# Side-chain substitutions in a minibinder for a YubB protein

The target is a YubB ferredoxin-like domain-containing protein from Bacillales.

Target sequence: MRECCFKISLSLEEAKKRYCDWMNKDIEFQLDEYGNFIDESVYFSEHEDGWTYFVDLEGEAFFGLSNVSWIELAKENSVTYAYYVENFNAELIIIEKGSLIREFSLYEDESDNNINFGEFEYEKGSTIKEWNNVVTFLEKELII

Starting binder sequence: MIKIRKQKYQEYILEYAQDGDDFYPLEATDLDGNDITEEIDPKVWKKFLRIMRLLFGESAKLQ

Here is the predicted structure of the unmutated complex.
């Protein structure tokens, strides 16, 4: 089982433009029969909290991107990204108003590339230190 | 109104019904076309349907 998604503190229109610029492609977004925008396997919709959520149904679209890449996406906004593969890999990025405040990565077959930088408010109740913690975070904060 | 959808999700093709904000599993197929409805891990359905509610839920986006 794997999941890969992020949210950004932008409206749907602004998030769509930001994503296109970040992906460096002229994406012609299509609406499904329910009015949600899709790009290949990546769906996105604005939630009532004012953030736009991007979910990859393949569970891997944003895997392995550098913190520089996420900072470029965020600009002056906030980004929350999480990814896992059960019993194997996890990634988490928290950017608040353009500032990287948390980066966590765990790779079972490439542990020299593991990163554990910073902390954020959620961790006062639950420390992020393994892939299962990222599963729980994702369910509470991204797939709400 | 009940809507029936097929959606590719990871290694699965999942057919489900949506009735407003209620989402129900119907059938699961692997990528080779085999019916795996009785073999698929229920956890896959639980995670998939949460995503479908996030993306396609009628009341969550406007309330």
């Amino acid at each position: 089982m794997r999941e890969c998604c992020f949210k950004i503190s932008l409206s749907l229109e602004e998030a769509k433009k930001r994503y296109c610029d970040w992906m460096n492609k002229d994406i012609e977004f299509q609406l499904d029969e329910y009015g949600n925008f899709i790009d290949e396997s990546v769906y996105f919709s604005e939630h009532e909290d004012g953030w736009t959520y991007f979910v990859d149904l393949e569970g891997e679209a944003f895997f392995g991107l550098s913190n520089v890449s996420w900072i470029e996406l965020a600009k002056e906004n906030s980004v929350t990204y999480a990814y896992y593969v059960e019993n194997f890999n996890a990634e988490l990025i928290i950017i608040e108003k353009g500032s990287l405040i948390r980066e966590f990565s765990l790779y079972e077959d490439e542990s020299d590339n593991n990163i554990n930088f910073g902390e954020f408010e959620y961790e006062k109740g639950s420390t992020i230190k393994e892939w299962n913690n990222v599963v729980t975070f994702l369910e509470k904060e991204l797939i709400i | 109104m009940i809507k029936i959808r097929k959606q590719k999700y990871q290694e699965y093709i999942l057919e489900y019904a949506q009735d407003g904000d209620d989402f129900y599993p119907l059938e699961a197929t692997d990528l080779d076309g085999n019916d795996i409805t009785e073999e698929i891990d229920p956890k896959v359905w639980k995670k998939f349907l949460r995503i479908m509610r996030l993306l396609f839920g009628e009341s969550a986006k406007l309330q």

Every complex described here is a computed model, and every binding outcome is a prediction rather than a measurement.

## Candidate 1: arginine 50 to alanine, leucine 54 to glutamate

Q: Does this pair of substitutions gain affinity?

A: No, predicted affinity falls sharply. In the starting binder's helix, Arg50 hydrogen-bonds to the backbone of target Glu139 and Ile143, while Leu54 rests against target Tyr53. The variant has no reliable pose, but alanine cannot make those bonds, and glutamate probably suits the nonpolar patch poorly.

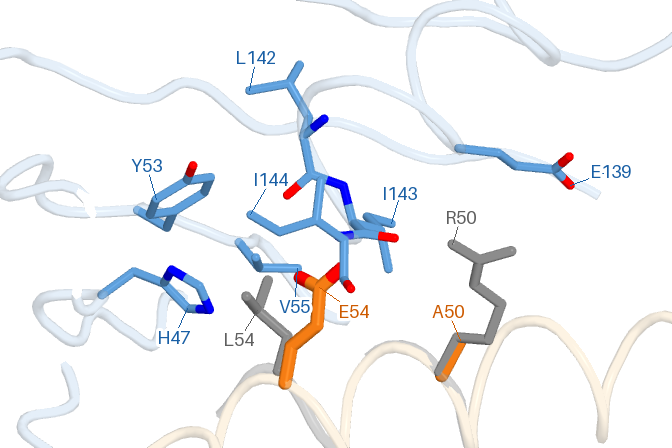
Arginine 50 to alanine and leucine 54 to glutamate, overlaid on the earlier pose near target Tyr53, Glu139 and Ile143, with old side chains gray, new ones orange and target residues blue. Each close-up shows one of several predicted models, with close polar atoms joined by dashes; some don't hold up in repeat predictions, and the text doesn't count them.

## Candidate 2: leucine 55 to phenylalanine

Q: Would leucine 55 to phenylalanine strengthen how the binder grips the target?

A: No, it weakens the predicted grip. Leu55, in the binder's helix, lies against target Tyr43. The variant's placement is uncertain, but since both side chains are hydrophobic, the ring's size or shape may be the problem.

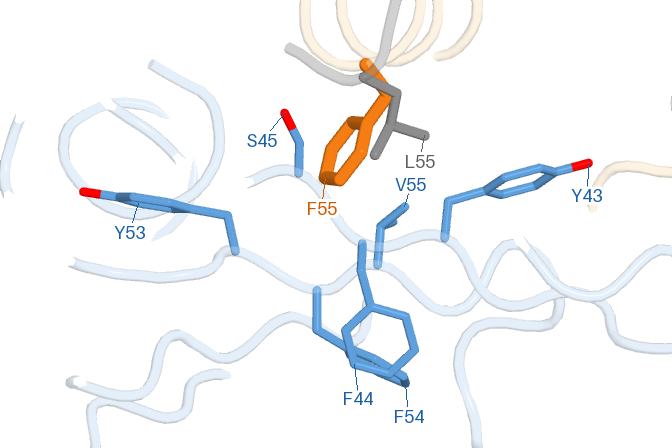
Leucine 55 to phenylalanine, with target Tyr43, Ser45 and Val55.

## Candidate 3: leucine 55 to glutamine

Q: Which direction does binding move with leucine 55 to glutamine?

A: Downward, in the prediction. No dependable pose emerges. Glutamine is close to leucine in size, which suggests that its polar amide is a poor replacement for the hydrophobic contact with target Tyr43.

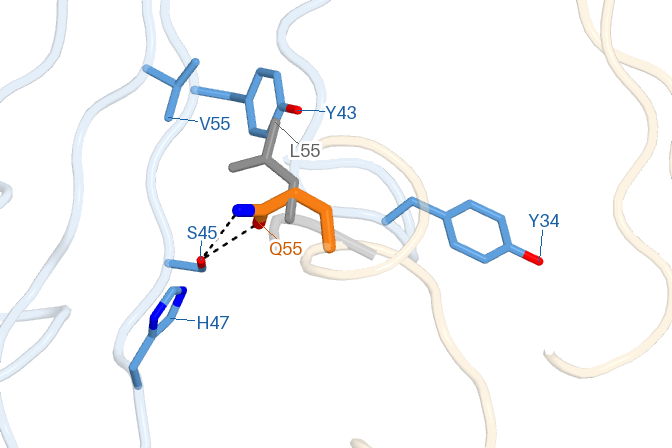
Leucine 55 to glutamine, with target Tyr43, Ser45 and Val55.

## Candidate 4: glutamine 63 to lysine

Q: Is the glutamine 63 to lysine variant predicted to strengthen or weaken binding?

A: Neither; predicted binding stays about the same. The binder's last residue makes no lasting target contact in either form. The starting design remains the current lead.

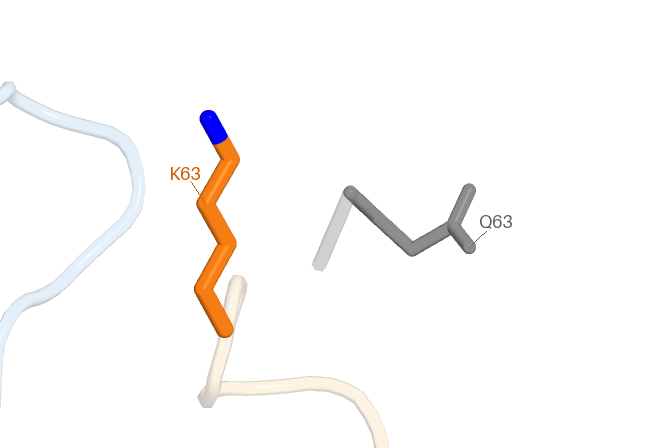
Glutamine 63 to lysine, with the old binder overlaid on the new pose and no target residue close enough to draw.

## Candidate 5: glutamate 11 to tryptophan, lysine 43 to alanine

Q: True or false: these substitutions would cost the binder some of its binding.

A: True, predicted binding drops. The binder's loop residue Glu11 forms a salt bridge with target Arg2, and its helix residue Lys43 forms another with target Glu86. The variant cannot be placed reliably, and removing both charges is a plausible cause.

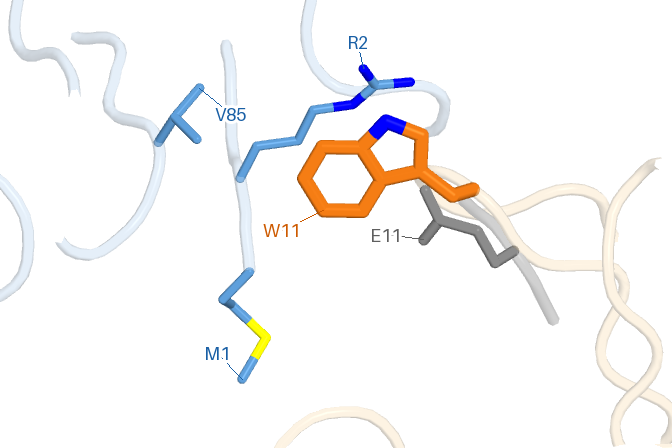
Glutamate 11 to tryptophan, with target Met1, Arg2 and Val85.

## Candidate 6: glutamate 11 to aspartate, leucine 54 to phenylalanine

Q: Is this a gain-of-affinity pair?

A: Yes, predicted affinity improves. Binder Asp11 keeps the salt bridge with target Arg2. Where Leu54 meets only target Tyr53, Phe54 also reaches His47 and Ile143, although binder Ile51 loses contact with target Val55. The ring's broader packing is a plausible explanation, but neither substitution is tested alone. Both carry forward into the current lead.

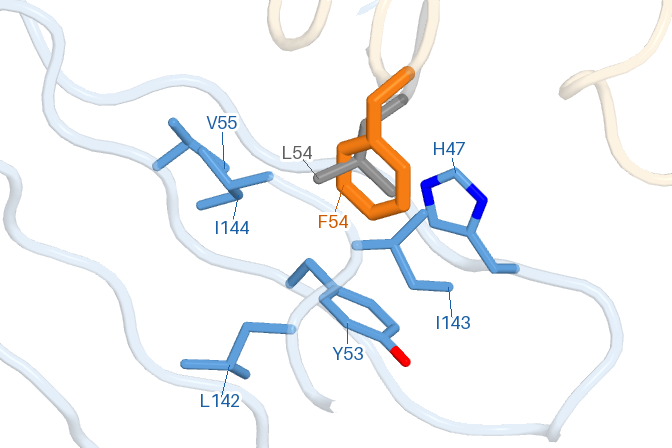
Leucine 54 to phenylalanine, with target His47, Tyr53 and Ile143.

## Candidate 7: arginine 50 to phenylalanine, phenylalanine 54 to arginine

Q: Would swapping these helix residues strengthen the binder's grip?

A: No, the modelled grip is far weaker, with no trustworthy pose. Phenylalanine cannot reproduce the hydrogen bonds from binder Arg50 to the backbone of target Glu139 and Ile144. Arginine, in turn, brings a charge to where the ring lies against target His47, Tyr53 and Ile143. Either mismatch could matter.

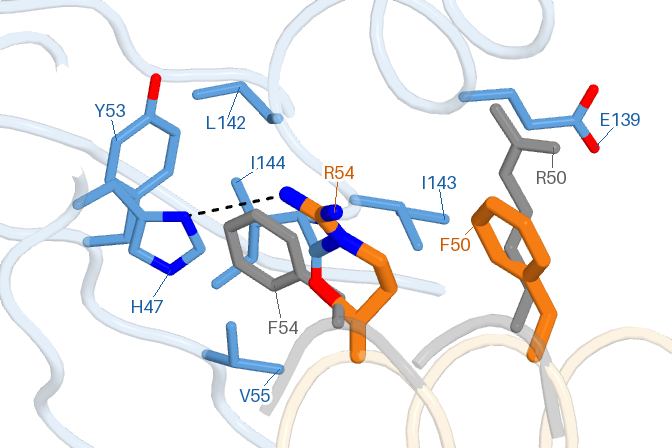
Arginine 50 to phenylalanine and phenylalanine 54 to arginine, with target His47, Tyr53, Glu139 and Ile143.

## Candidate 8: glutamine 10 to aspartate, phenylalanine 56 to methionine

Q: Which direction does binding move with these two substitutions?

A: Predicted binding moves downward. In the binder's loop, Gln10 hydrogen-bonds to the backbone of target Arg2 and Leu57; Asp10 instead forms a salt bridge with Arg2 and touches Met1. In the helix, Met56 keeps phenylalanine's contacts with target Tyr34 and Tyr43 but loses Asn36. Binder Arg50 trades its bond to target Glu139 for a salt bridge with Glu3, and binder Lys8 loses its bridge to target Glu58. The new charge pairs apparently do not repay the losses.

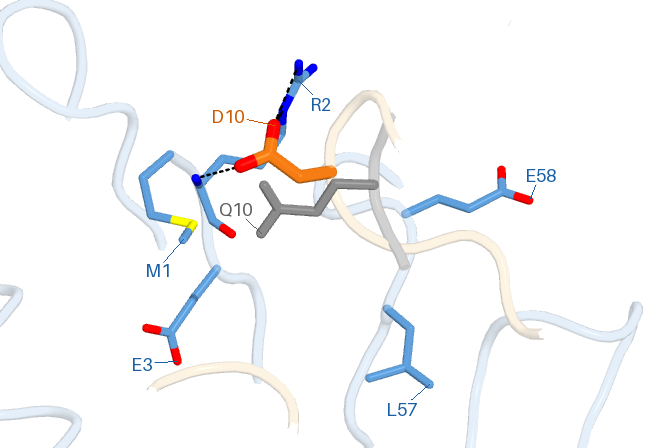
Glutamine 10 to aspartate, with target Met1, Arg2 and Leu57.

## Candidate 9: phenylalanine 56 to isoleucine, leucine 62 to arginine

Q: Is this variant predicted to strengthen or weaken binding?

A: It is predicted to weaken it greatly. In the current lead, Phe56 contacts target Tyr34, Asn36 and Tyr43, and Leu62, in the tail, lies against target Glu46 and Glu48. Arginine might seem suited to those glutamates, but no reliable pose supports such a pairing. Losing the ring may contribute.

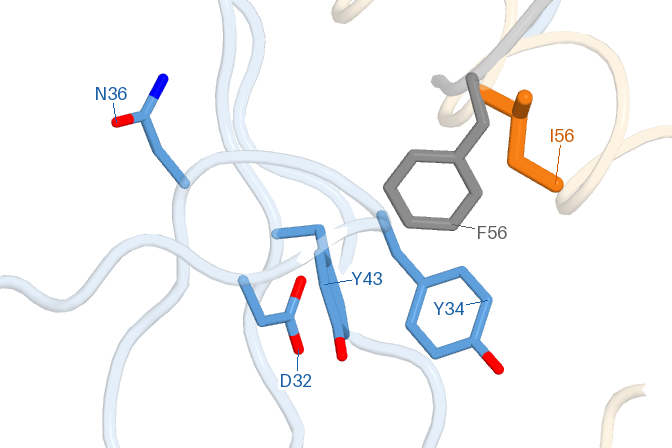
Phenylalanine 56 to isoleucine, with target Tyr34, Asn36 and Tyr43.

## Candidate 10: methionine 52 to arginine, lysine 61 to arginine

Q: True or false: these two arginines would cost the binder some binding.

A: True, and the predicted loss is large. The binder's helix residue Met52 sits against target Leu57, while its Lys61 only grazes target Tyr34. The variant's position is unresolved. A charge beside Leu57 could be costly, though the two effects cannot be separated.

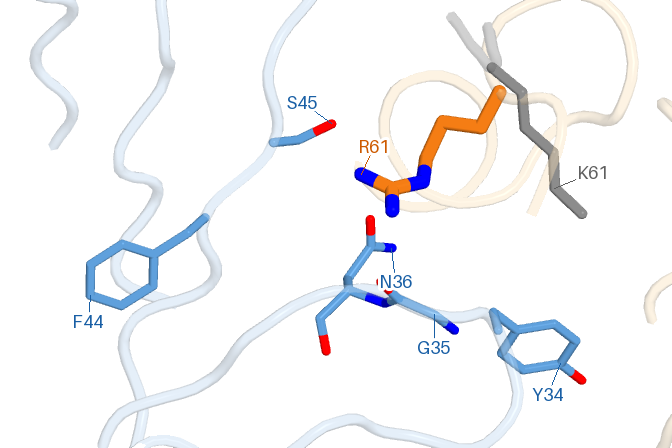
Lysine 61 to arginine, overlaid on the earlier pose near target Tyr34, Asn36 and Ser45.

## Candidate 11: leucine 55 to glutamate, leucine 62 to tyrosine

Q: Do these substitutions bring a gain in affinity?

A: No, computed affinity drops steeply, and no convincing pose remains. The current lead's Leu55 nestles against target Tyr43 and Val55, and its Leu62 against target Glu46 and Glu48. Burying a carboxylate at position 55 is probably unfavorable, in keeping with the glutamine result, but the tyrosine may also hurt.

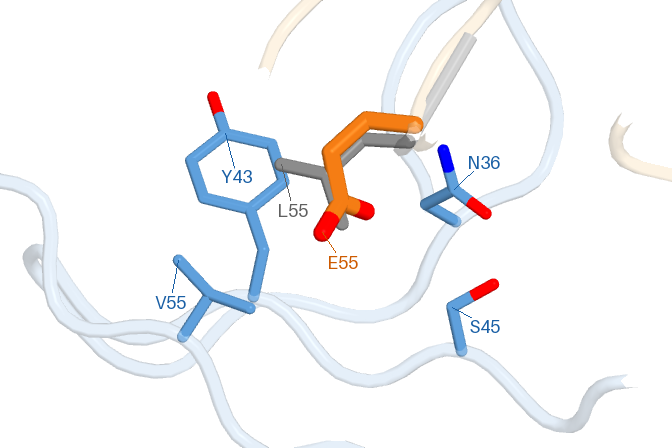
Leucine 55 to glutamate, overlaid on the earlier pose near target Asn36, Tyr43 and Val55.

## Candidate 12: tyrosine 9 to valine, lysine 61 to histidine

Q: Would this pair tighten the binder's hold on the target?

A: No, the predicted hold is much weaker. Tyr9, on the binder's first strand, contacts target Met1 and Leu57, whereas binder Lys61 just brushes target Tyr34. Valine may be too short to replace tyrosine's packing, but without a dependable pose or separate tests, that is conjecture.

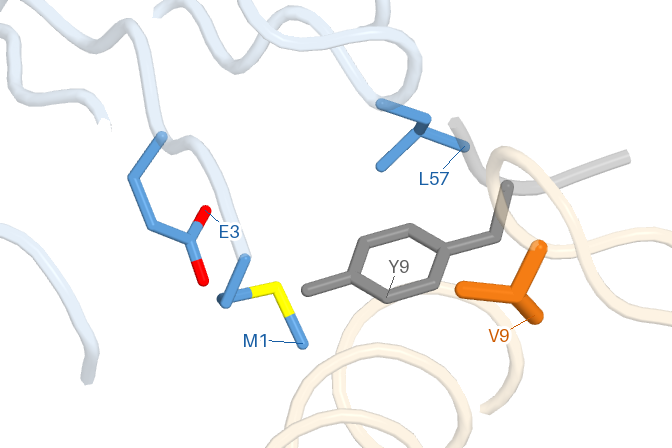
Tyrosine 9 to valine, with target Met1, Glu3 and Leu57.

## Candidate 13: lysine 47 to serine, phenylalanine 54 to valine

Q: Which way does binding move with these smaller helix residues?

A: Downward, by prediction. Binder Ser47 still touches target Met1, but has a hydrogen bond to target Glu3 in place of lysine's salt bridge with Glu139. Binder Val54 contacts target Ile143 and Ile144, giving up His47 and Tyr53. The lost charge pair and the lost aromatic packing could both contribute.

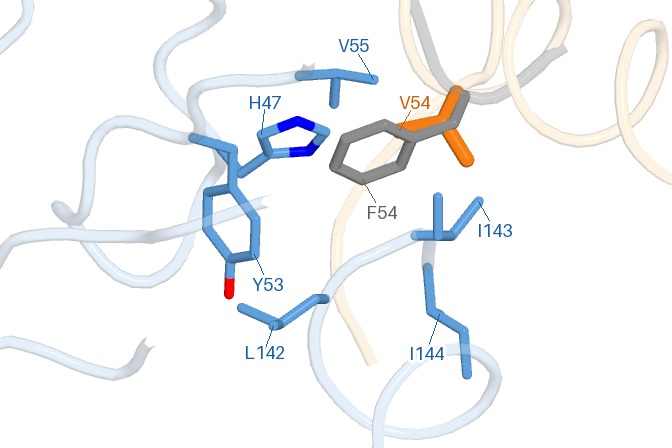
Phenylalanine 54 to valine, with target His47, Tyr53, Ile143 and Ile144.

## Candidate 14: phenylalanine 54 to tyrosine, phenylalanine 56 to lysine

Q: Is this variant expected to strengthen or weaken binding?

A: It is expected to weaken it severely, and its placement is uncertain. Tyrosine adds a hydroxyl to the ring lying against target His47, Tyr53 and Ile143, while lysine replaces the ring beside target Tyr34 and Tyr43. Added polarity may be unwelcome at either site.

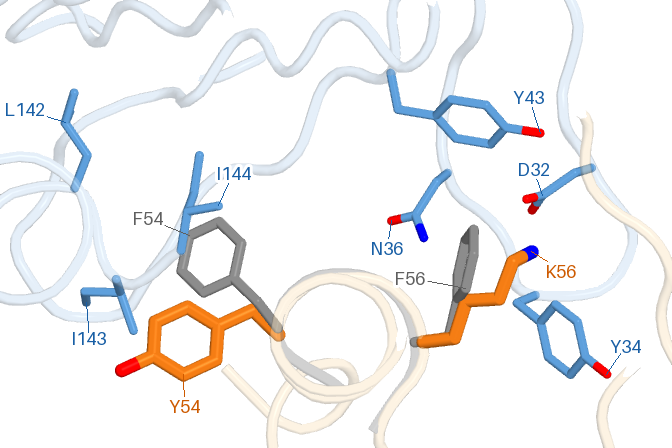
Phenylalanine 54 to tyrosine and phenylalanine 56 to lysine, overlaid on the earlier pose near target Tyr34, Tyr43 and Ile143.

## Candidate 15: tyrosine 9 to methionine, glutamate 58 to asparagine

Q: True or false: this pair would cost the binder some of its binding.

A: False; it gains predicted binding. Binder Met9 keeps tyrosine's contacts with target Met1 and Leu57, and the binder's loop position 58 has no steady partner before or after. Binder Gln10 shifts a backbone hydrogen bond from target Leu57 to target Glu58, binder Lys47 gains a hydrogen bond to target Tyr84, and salt bridges to target Arg2 and Asp32 disappear. These mixed changes do not clearly explain the gain. Flexible methionine may fit better, or removing a negative charge may suit this acidic target. Both substitutions join the current lead.

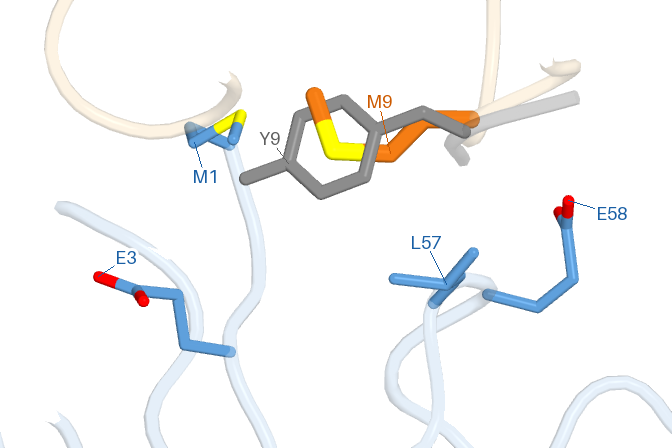
Tyrosine 9 to methionine, with target Met1, Leu57 and Glu58.

## Candidate 16: lysine 61 to leucine

Q: Is lysine 61 to leucine a gain-of-affinity substitution?

A: Yes, modelled affinity improves. In the current lead, Lys61 now lies against target Glu46, and their backbones share a hydrogen bond. Leu61 keeps that bond and settles against target His47 and Glu48. Despite the nearby acids, nonpolar packing seems more useful here than a positive charge. This substitution alone accounts for the gain and is carried forward.

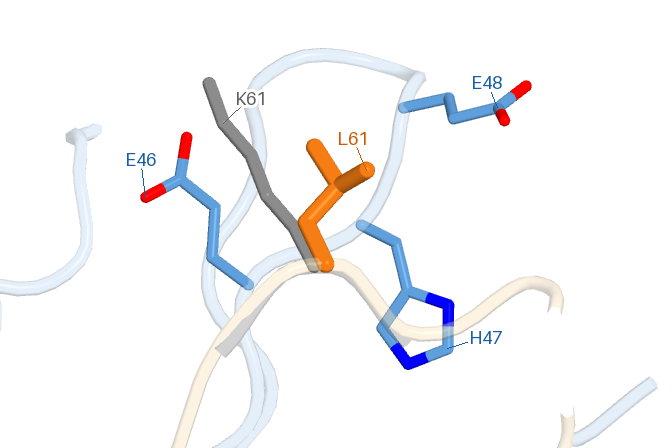
Lysine 61 to leucine, with target Glu46, His47 and Glu48.

## Candidate 17: isoleucine 51 to phenylalanine

Q: Would isoleucine 51 to phenylalanine strengthen the binder's grip?

A: No, it greatly weakens the predicted grip. Ile51 sits on the contact face of the binder's helix, touching target Glu3. The variant yields no reliable pose, perhaps because there is too little room for a ring.

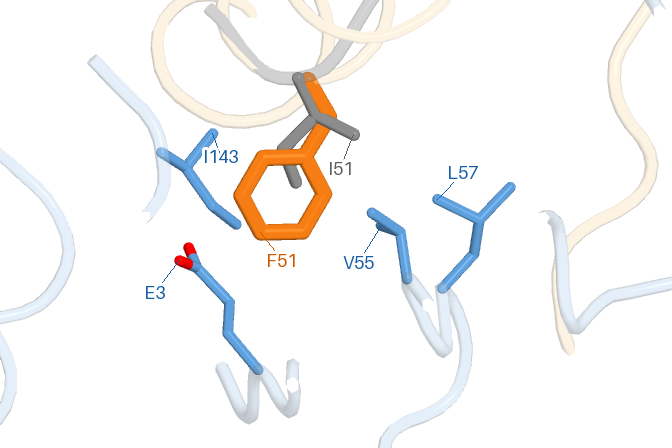
Isoleucine 51 to phenylalanine, with target Glu3, Val55, Leu57 and Ile143.

## Candidate 18: phenylalanine 54 to valine, asparagine 58 to proline

Q: Which direction does binding move with this pair?

A: Computed binding moves downward. Binder Phe54 covers target His47, Tyr53, Val55 and Ile143. Val54 packs against only Tyr53, though its backbone adds a hydrogen bond to target Ser45. Binder Pro58, like asparagine, makes no steady contact, and binder Lys47 trades target Glu139 for Glu86. Reduced packing fits both valine results, but proline could also strain the loop. The current lead stands.

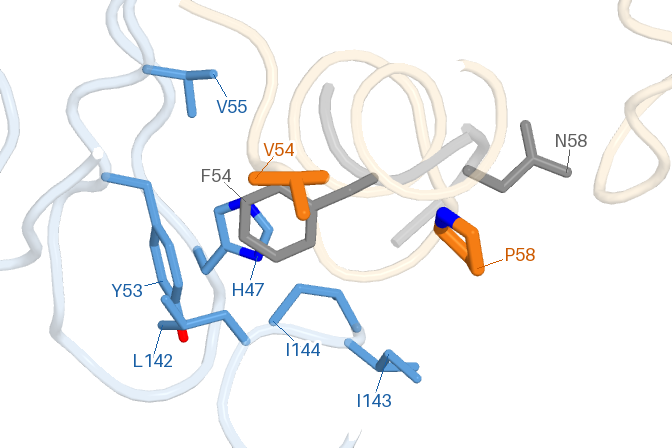
Phenylalanine 54 to valine and asparagine 58 to proline, with target His47, Tyr53, Val55 and Ile143.

## The resulting design

Candidate 16 is the best overall, with far better predicted binding than the start. It carries tyrosine 9 to methionine, glutamate 11 to aspartate, leucine 54 to phenylalanine, glutamate 58 to asparagine and lysine 61 to leucine.

Final binder sequence: MIKIRKQKMQDYILEYAQDGDDFYPLEATDLDGNDITEEIDPKVWKKFLRIMRFLFGNSALLQ

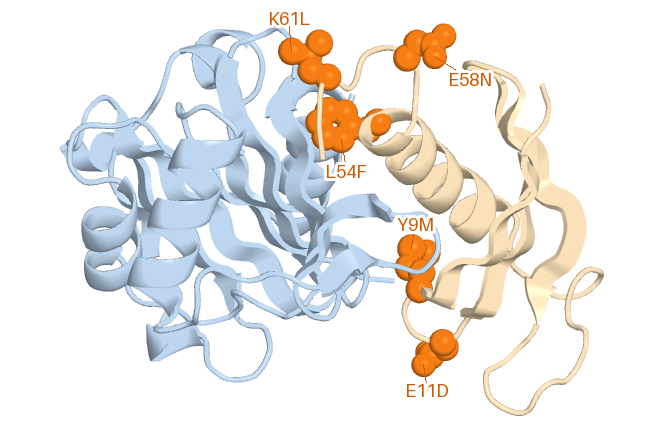
The final complex, with the target pale blue, the binder pale orange and side chains that differ from the start as orange spheres.

## What this target wants from a binder

The predictions favor a binder helix with a closely fitted hydrophobic face. Its Phe54 spans target His47, Tyr53, Val55 and Ile143, its Leu55 and Phe56 meet target Tyr43, and its Met52 meets target Leu57. Alongside them, the long, positive side chains of Lys47 and Arg50 pair with target Glu139 and Glu3.

Outside the helix, the favored binder has a long nonpolar Met9 against target Met1 and Leu57, and a Gln10 that hydrogen-bonds to the target backbone. Its tail pairs with the backbone of target Glu46, with leucine preferred to lysine at position 61.

The predictions disfavor phenylalanine at binder positions 51 and 55, and glutamine at 55, each tested alone. Paired substitutions suggest, less firmly, avoiding charges at 52, 54, 55 and 56, valine at 9 or 54, and loss of the ring at 56 or the positive charges at 47 and 50.